A tyrosine stood out from the helical face of the target, a four helix bundle protein from Gemmatimonas, and the starting nanobody gathered much of its CDR2 around that ring. The structures were computed rather than measured, so every effect on binding described here is a prediction.

Target sequence: MQDPANIQAWHRAIELAVRVHRITRSIRRAEAPGLASQLRRAVGSIPTNIAEGVGQPTAADCARFLSYAISSAFEVESHLVLAEKLGLRLPGIGDAIDETRQVRRMTYGLRQHFVRKAADEKAAAKGKEASRPSDLPPPP

Starting nanobody: QVQLVESGGGLVQVGGSLRLSCVVSGSIFSIYVVGWYRQAPGKRREMVADIAHNGLAHYAGSVKGRFTISRDNAKKTSYLQMNNVKPEDTGVYYCRLQMLGGYWGQGTQVTVSS

Co-folded model of the target and the binder:
Amino acid sequence: MQDPANIQAWHRAIELAVRVHRITRSIRRAEAPGLASQLRRAVGSIPTNIAEGVGQPTAADCARFLSYAISSAFEVESHLVLAEKLGLRLPGIGDAIDETRQVRRMTYGLRQHFVRKAADEKAAAKGKEASRPSDLPPPP
Amino acid sequence: QVQLVESGGGLVQVGGSLRLSCVVSGSIFSIYVVGWYRQAPGKRREMVADIAHNGLAHYAGSVKGRFTISRDNAKKTSYLQMNNVKPEDTGVYYCRLQMLGGYWGQGTQVTVSS
């Protein structure tokens, strides 16, 4: 990861994953069956998809994996907000919700950069197609 | 360690259907993107479809509307349903697990005949 924005997004996603993993240790299975495993799965996917995206050879592929990371971040936020609204007493949950939102917004900004870059790459490729040779008679 | 085993390849007639499976053995499957790629003789390996942990999927334009990728996290398995196959779908199909720069299966041959 050589771009400072990519490094920042990935690093914060890793720290978010650690934070959410700690929160899941306080979730009692009887109160919220499956919630801890769903949270761990979703939050672990954020940094892995950011890392995969920034290593891709094309900007379109970068944007695809960043879209997966953003989807995972929405999933984490949804579970945490629901847990809070249901009254589960999870220390640090408010800060985790805030951090999830920040990671999602940062990753979205990064994705939009690659969406614009992908449009530029597509336009360059179309320009090459538009220069196809005209029909010429065969040489004698 | 981590192993991916594709199955379900074979001979299929143009316009027919085939279902490929990729079984992953290892400690972690549920957080990683699983992808299907294919390679025709003399061509580069190309992405066909991939699917995130939560079912969000992307398809190559050449297969969109004809192929469907799915996953079953409990079985550590991804499926590629190939419908309305065309001769250009012929090739070796590989599954890939995102983890550690990508793990690949050995591939399964799909041959589309008229």

Numbering is sequential along each chain, not by an antibody scheme. The tyrosine, target Tyr68, was surrounded by binder Val33, Asp50, Ala52, Leu56 and His58. CDR1 also lay against target Arg41, Ser45 and Thr48, while CDR3 reached target Thr48, Asn49 and Glu52. A script chose the binder substitutions, and each variant was built from and compared with the working design, the best one up to that point.

## Variant 1: I51V and R96K

I51V shortened a CDR2 residue that only grazed target Tyr68, and R96K replaced a CDR3 arginine that formed a salt bridge with target Glu52. The variant was predicted to bind more tightly and became the working design. Neither new residue held a steady target contact. Binder Gln98 gained contact with target Phe65 but lost its hydrogen bond to the target's Thr48 backbone, and the binder's His58 side chain let go of Tyr68. These shifts did not explain the gain, and neither substitution could be credited alone.

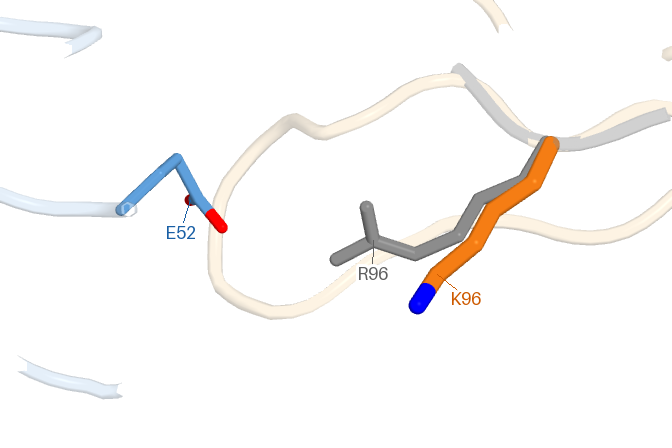
R96K beside target Glu52, with the old side chain gray, the new one orange and the target blue. In every panel, a dashed line is a polar contact in that particular model; the text follows the consensus of the predictions, so the two can differ.

## Variant 2: Q98F

Q98F replaced the CDR3 glutamine resting against target Glu52 and Phe65. Predicted binding was stronger, and the substitution was carried forward. Phe98 kept the same neighbors, and its flat, nonpolar ring may have fitted against Phe65 better than the flexible glutamine had.

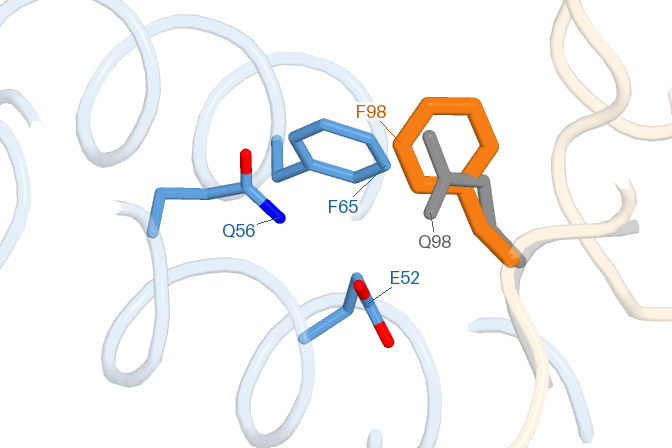
Q98F with target Glu52, Gln56 and Phe65.

## Variant 3: F98R

F98R exchanged that ring, lying against target Glu52 and Phe65, for a long, positively charged side chain. The variant was a far poorer predicted binder and was dropped. Arg98 touched both residues and formed a salt bridge with Glu52, but it also came close to target Arg64, and binder Asn54 lost a hydrogen bond to target Glu75. Repulsion between the arginines may have outweighed the new charge pair.

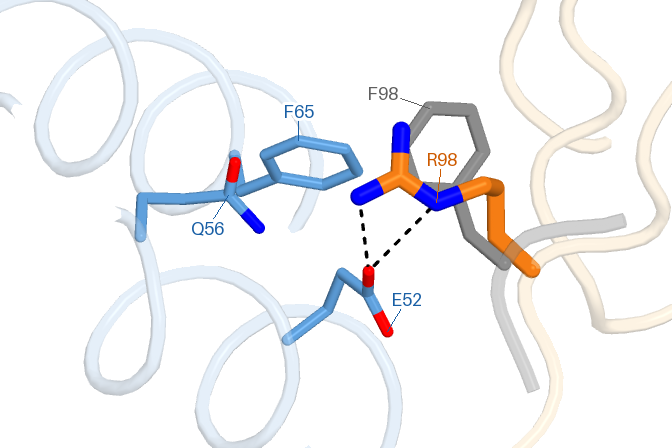
F98R among target Glu52, Gln56 and Phe65.

## Variant 4: A57S

A57S added a hydroxyl to a CDR2 alanine that scarcely reached target Tyr68. Predicted binding was essentially unchanged, and the working design kept alanine. Ser57 was just as peripheral, which probably left its hydroxyl little to contribute.

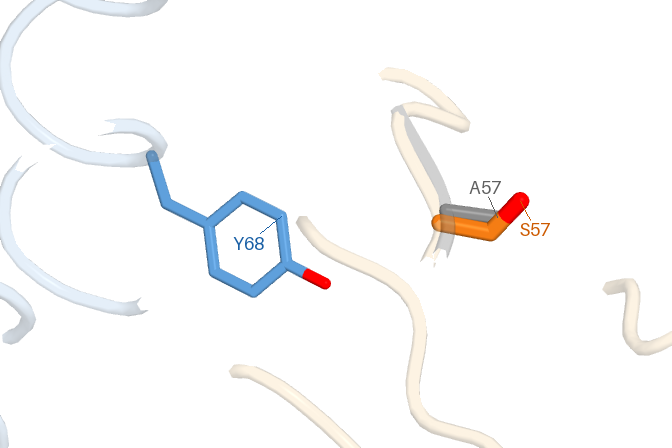
A57S near target Tyr68.

## Variant 5: S30Y

In CDR1, S30Y enlarged a serine that sat against target Arg41. The substitution was expected to reduce affinity and was not kept. Tyr30 still met Arg41 and found no new partner. Aromatic rings can stack favorably with arginine, so the contacts offered no clear reason for the decline.

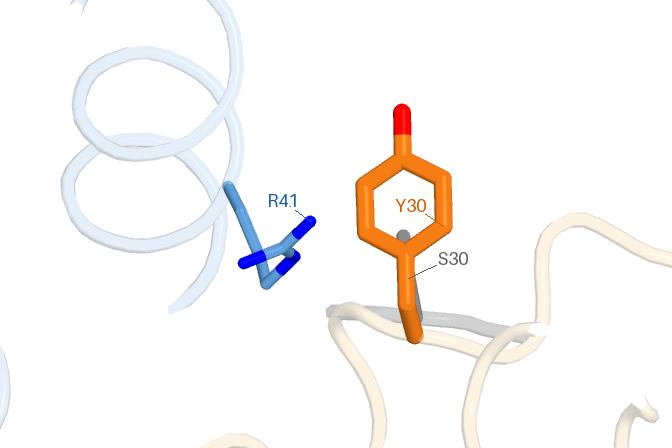
S30Y beside target Arg41.

## Variant 6: L56F and F98Y

L56F changed a CDR2 leucine lying on target Tyr68, while F98Y added a hydroxyl to the ring touching target Glu52 and Phe65. Together they were computed to be unfavorable, and neither was retained. Both new residues preserved the old contacts, and Phe56 also reached target Ser71. Added bulk at either position could have been responsible, but the effects could not be separated.

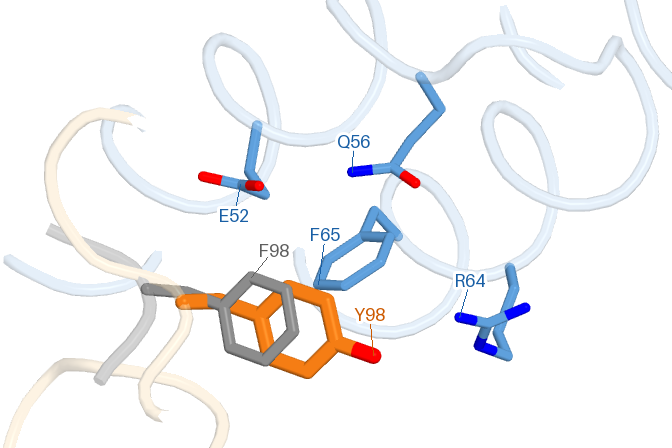
F98Y with target Glu52, Gln56, Arg64 and Phe65.

## Variant 7: A52F

A52F put a large ring on the CDR2 alanine whose methyl group touched target Tyr68. The variant was predicted to bind far more weakly and was discarded. It could not be placed reliably on the target, so its contacts were unknown. The likeliest explanation was that the space beside Tyr68 was too tight for phenylalanine.

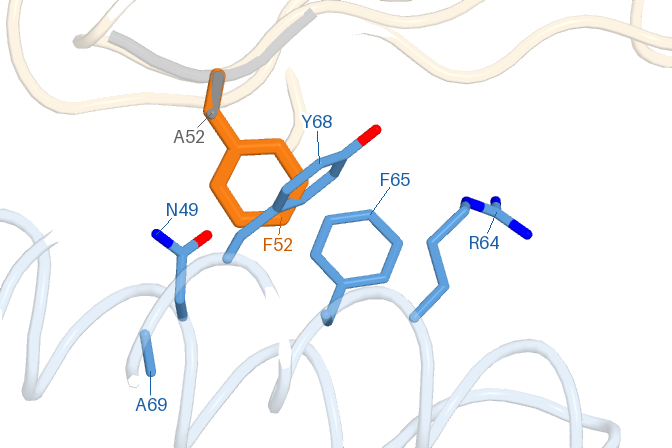
A52F overlaid on the working design's pose, with target Asn49, Arg64, Phe65, Tyr68 and Ala69.

## Variant 8: A52K

A52K swapped the same alanine, next to target Tyr68, for a long, flexible lysine. Predicted binding was weaker, so alanine stayed. Lys52 lay along target Tyr68 and Ser72, hydrogen bonding to the Tyr68 backbone and to target Ser71 and Ser72. However, binder His53 lost its hold on Ser72, and the backbone of binder Ile31 lost its hydrogen bond to target Ser45. Making room for lysine appeared to disturb contacts worth more than those it added.

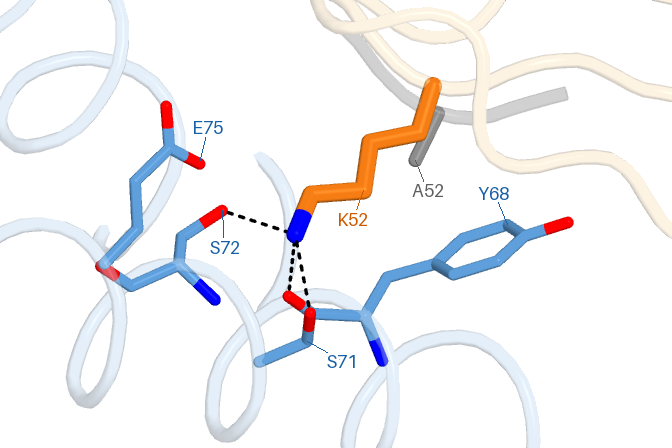
A52K among target Tyr68, Ser71, Ser72 and Glu75.

## Variant 9: M99R

M99R replaced a CDR3 methionine in marginal contact with target Glu52. It was expected to enhance affinity and joined the working design. Arg99 likewise only brushed Glu52, with no salt bridge, so direct contacts did not account for the result. Longer-range attraction to the glutamate was one possibility, as was a better match to a water-exposed position.

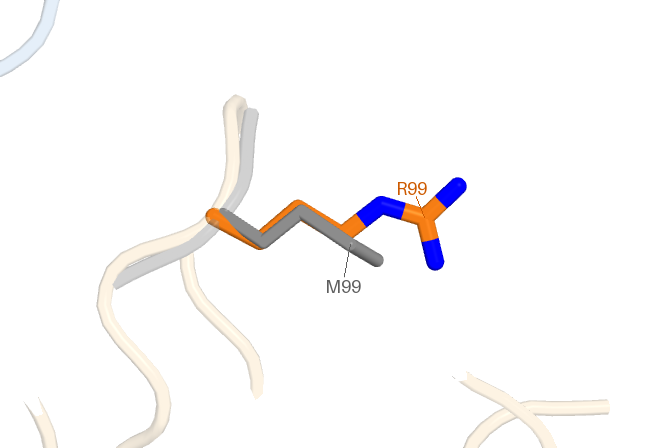
M99R, with no target residue close enough to be drawn.

## Variant 10: A52E

A52E introduced an acid where alanine had nestled against target Tyr68. The substitution was computed to be strongly unfavorable and was set aside. No dependable bound arrangement emerged. As with phenylalanine and lysine, size was a plausible cause, perhaps compounded by the cost of stripping water from a carboxylate.

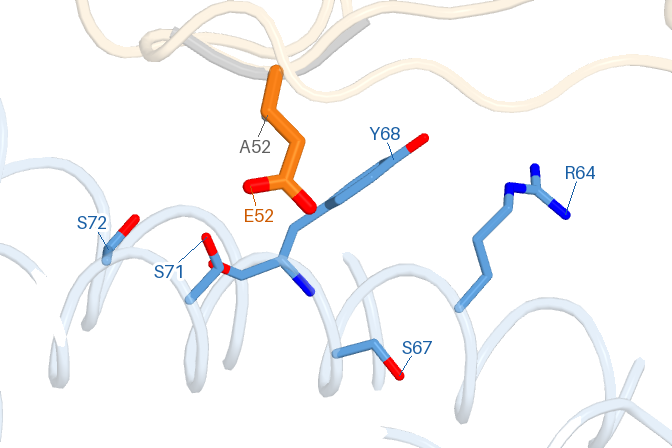
A52E overlaid on the working design's pose, with target Arg64, Ser67, Tyr68, Ser71 and Ser72.

## Variant 11: F98I

F98I traded the ring against target Glu52 and Phe65 for a branched aliphatic side chain. Predicted binding was much weaker, and phenylalanine remained. Ile98 touched the same residues, so a hydrophobic contact alone did not seem sufficient. Branching close to the backbone may have suited the surface or the loop poorly.

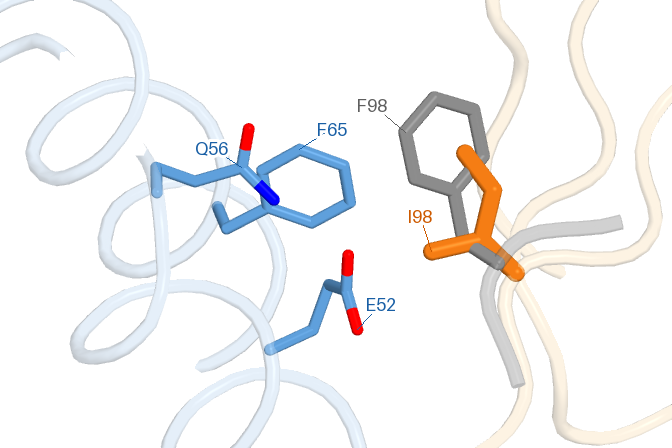
F98I with target Glu52, Gln56 and Phe65.

## Variant 12: L56D

L56D turned the leucine covering part of target Tyr68 into a short, acidic residue. This was a much poorer predicted binder and went no further. Its position on the target was too uncertain to assign contacts. It probably gave up nonpolar contact with the ring while introducing a charge that favored staying in water.

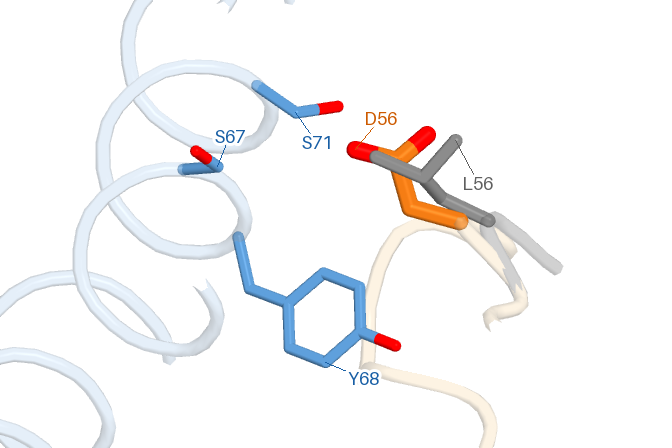
L56D overlaid on the working design's pose, with target Ser67, Tyr68 and Ser71.

## Variant 13: A52S

A52S added a hydroxyl to the alanine adjoining target Tyr68. The variant was predicted to bind about as tightly as the working design, which stayed as it was. Ser52 maintained the Tyr68 contact. Set beside the larger replacements, this suggested that the position tolerated some polarity provided the side chain remained small.

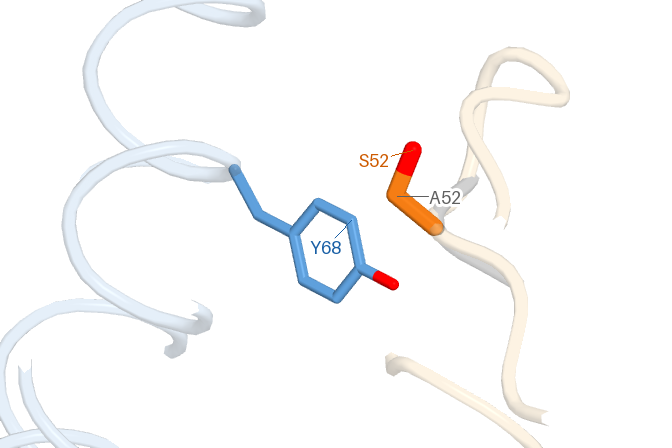
A52S beside target Tyr68.

## Variant 14: N54S

N54S shortened a CDR2 asparagine that hydrogen bonded to target Ser71 and Glu75. The variant was predicted to bind more weakly and was not adopted. Ser54 held Ser71 but lost Glu75. Binder His53 also lost its hydrogen bonds to target Ser45 and Ser72, and binder Ile31 exchanged its backbone hydrogen bond to Ser45 for simple contact. The longer amide seemed to support a polar network extending beyond its own partners.

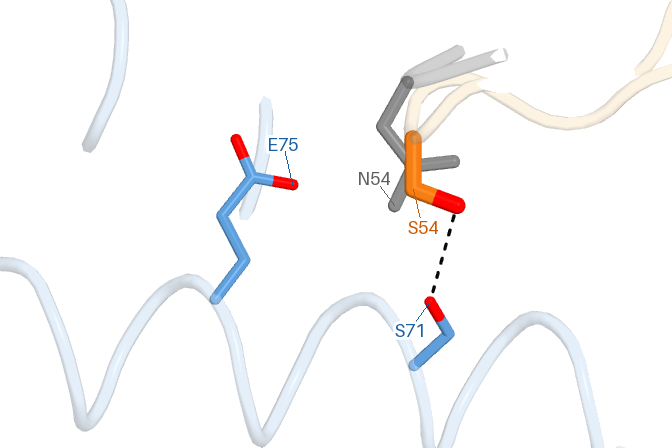
N54S with target Ser71 and Glu75.

## Variant 15: Y32V and F98W

Y32V removed a CDR1 ring that leaned on target Thr48, and F98W enlarged the ring beside target Glu52 and Phe65. The pair was expected to reduce affinity sharply and was rejected. Val32 hardly reached Thr48, while Trp98 kept Phe65 and met target Gln56 instead of Glu52. Lost packing in CDR1, a shifted fit in CDR3, or both could have been the cause.

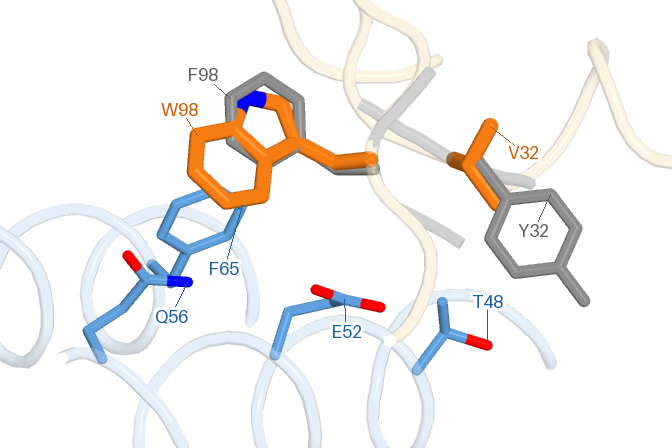
Y32V and F98W with target Thr48, Glu52, Gln56 and Phe65.

## Variant 16: A57S and F98L

A57S, at the fringe of target Tyr68, was paired with F98L, which replaced the ring contacting target Glu52 and Phe65. Predicted binding was weaker, and neither was carried forward. Ser57 remained marginal, and Leu98 retained both neighbors. Because A57S alone had been neutral in an earlier working design, F98L was the likelier cause, perhaps because leucine matched the surface less closely than a flat ring.

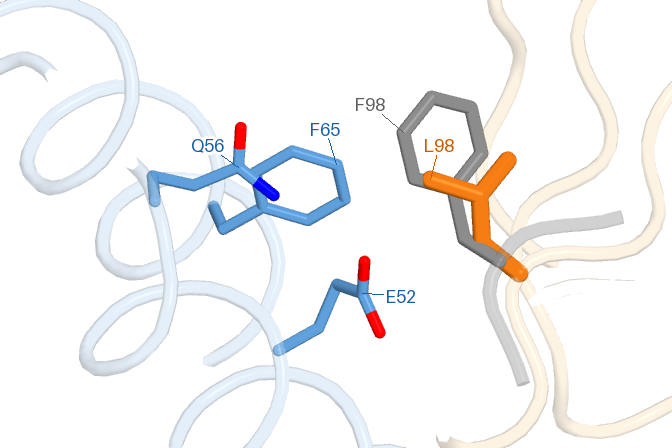
F98L among target Glu52, Gln56 and Phe65.

## Variant 17: F98N

F98N placed a small amide where phenylalanine had met target Glu52 and Phe65. The substitution was computed to be roughly neutral, and the working design kept Phe98. Asn98 touched only Phe65, so an aromatic ring was evidently not essential. A planar group one carbon out from the backbone, shared by asparagine and phenylalanine, might have mattered, though the contacts did not explain the tie.

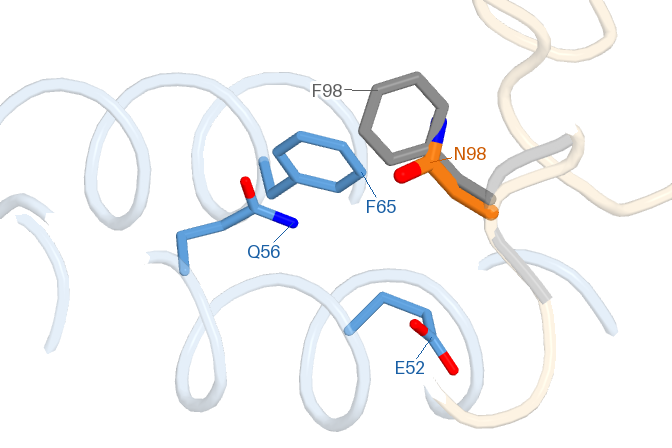
F98N with target Glu52, Gln56 and Phe65.

## Variant 18: Y32D and L56V

Y32D replaced the tyrosine against target Thr48 with an acid, and L56V shortened the leucine on target Tyr68. The variant was a poorer predicted binder and was left behind. Asp32 made only faint contact with Thr48, Val56 still touched Tyr68, and binder His53 lost its hydrogen bond to target Ser72. Thinner packing was a reasonable explanation, but it could not be assigned to either substitution.

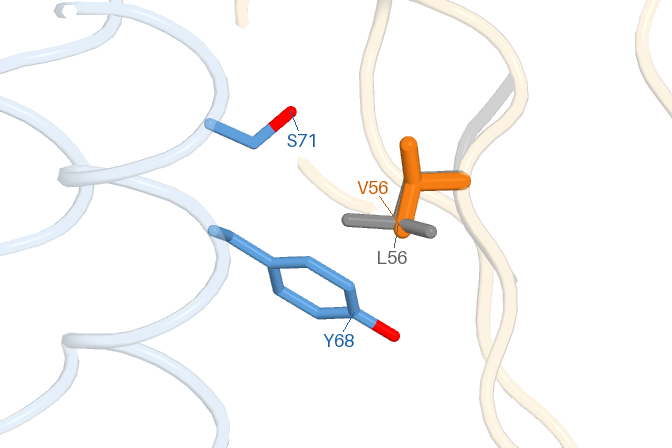
L56V beside target Tyr68 and Ser71.

## The final design

The best design overall was variant 9, which carried I51V, R96K, Q98F and M99R. It was predicted to bind far more tightly than the starting nanobody, and its interface was modeled with confidence.

Final sequence: QVQLVESGGGLVQVGGSLRLSCVVSGSIFSIYVVGWYRQAPGKRREMVADVAHNGLAHYAGSVKGRFTISRDNAKKTSYLQMNNVKPEDTGVYYCKLFRLGGYWGQGTQVTVSS

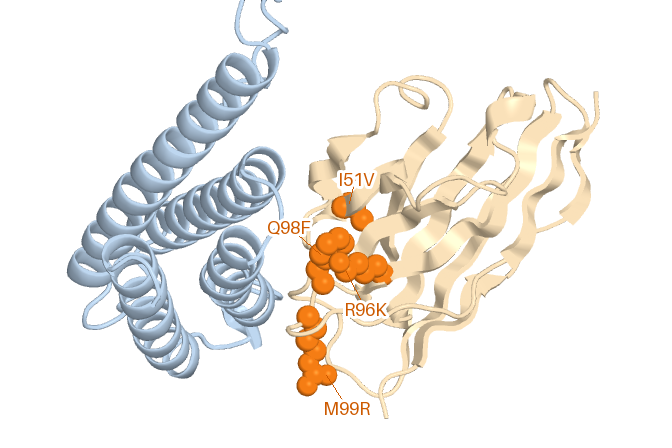
The whole final complex, with the target pale blue, the binder pale orange and the side chains that differ from the start as orange spheres.

## What the predictions favored

The predictions favored a close fit around target Tyr68, supplied by binder Val33, Asp50, Ala52, Leu56 and His58, with Asp50 also forming a salt bridge to target Arg64. Binder position 52 needed a small side chain, alanine or serine. Nonpolar leucine suited position 56, where aspartate fared very poorly.

Alongside lay a polar network, in which binder His53 hydrogen bonded to target Ser45, Ser72 and Glu75, and binder Asn54 to target Ser71 and Glu75. Asparagine's reach was preferred to serine's. In CDR1, binder Ser30, Ile31 and Tyr32 covered the target helix from Arg41 to Thr48. Tyr32 was changed only in pairs, and binder positions 31, 33, 50, 53 and 58 were never varied, so their individual value rested mainly on modeled contacts.

Against target Phe65, binder position 98 did best with phenylalanine or asparagine, while isoleucine, arginine and probably leucine were disfavored. At the peripheral position 99, arginine was preferred to methionine. Overall, the predictions argued against bulk at binder position 52, tyrosine at 30, an acid at 56 and a positive charge at 98 near target Arg64, and against adding polar contacts at the expense of the existing network.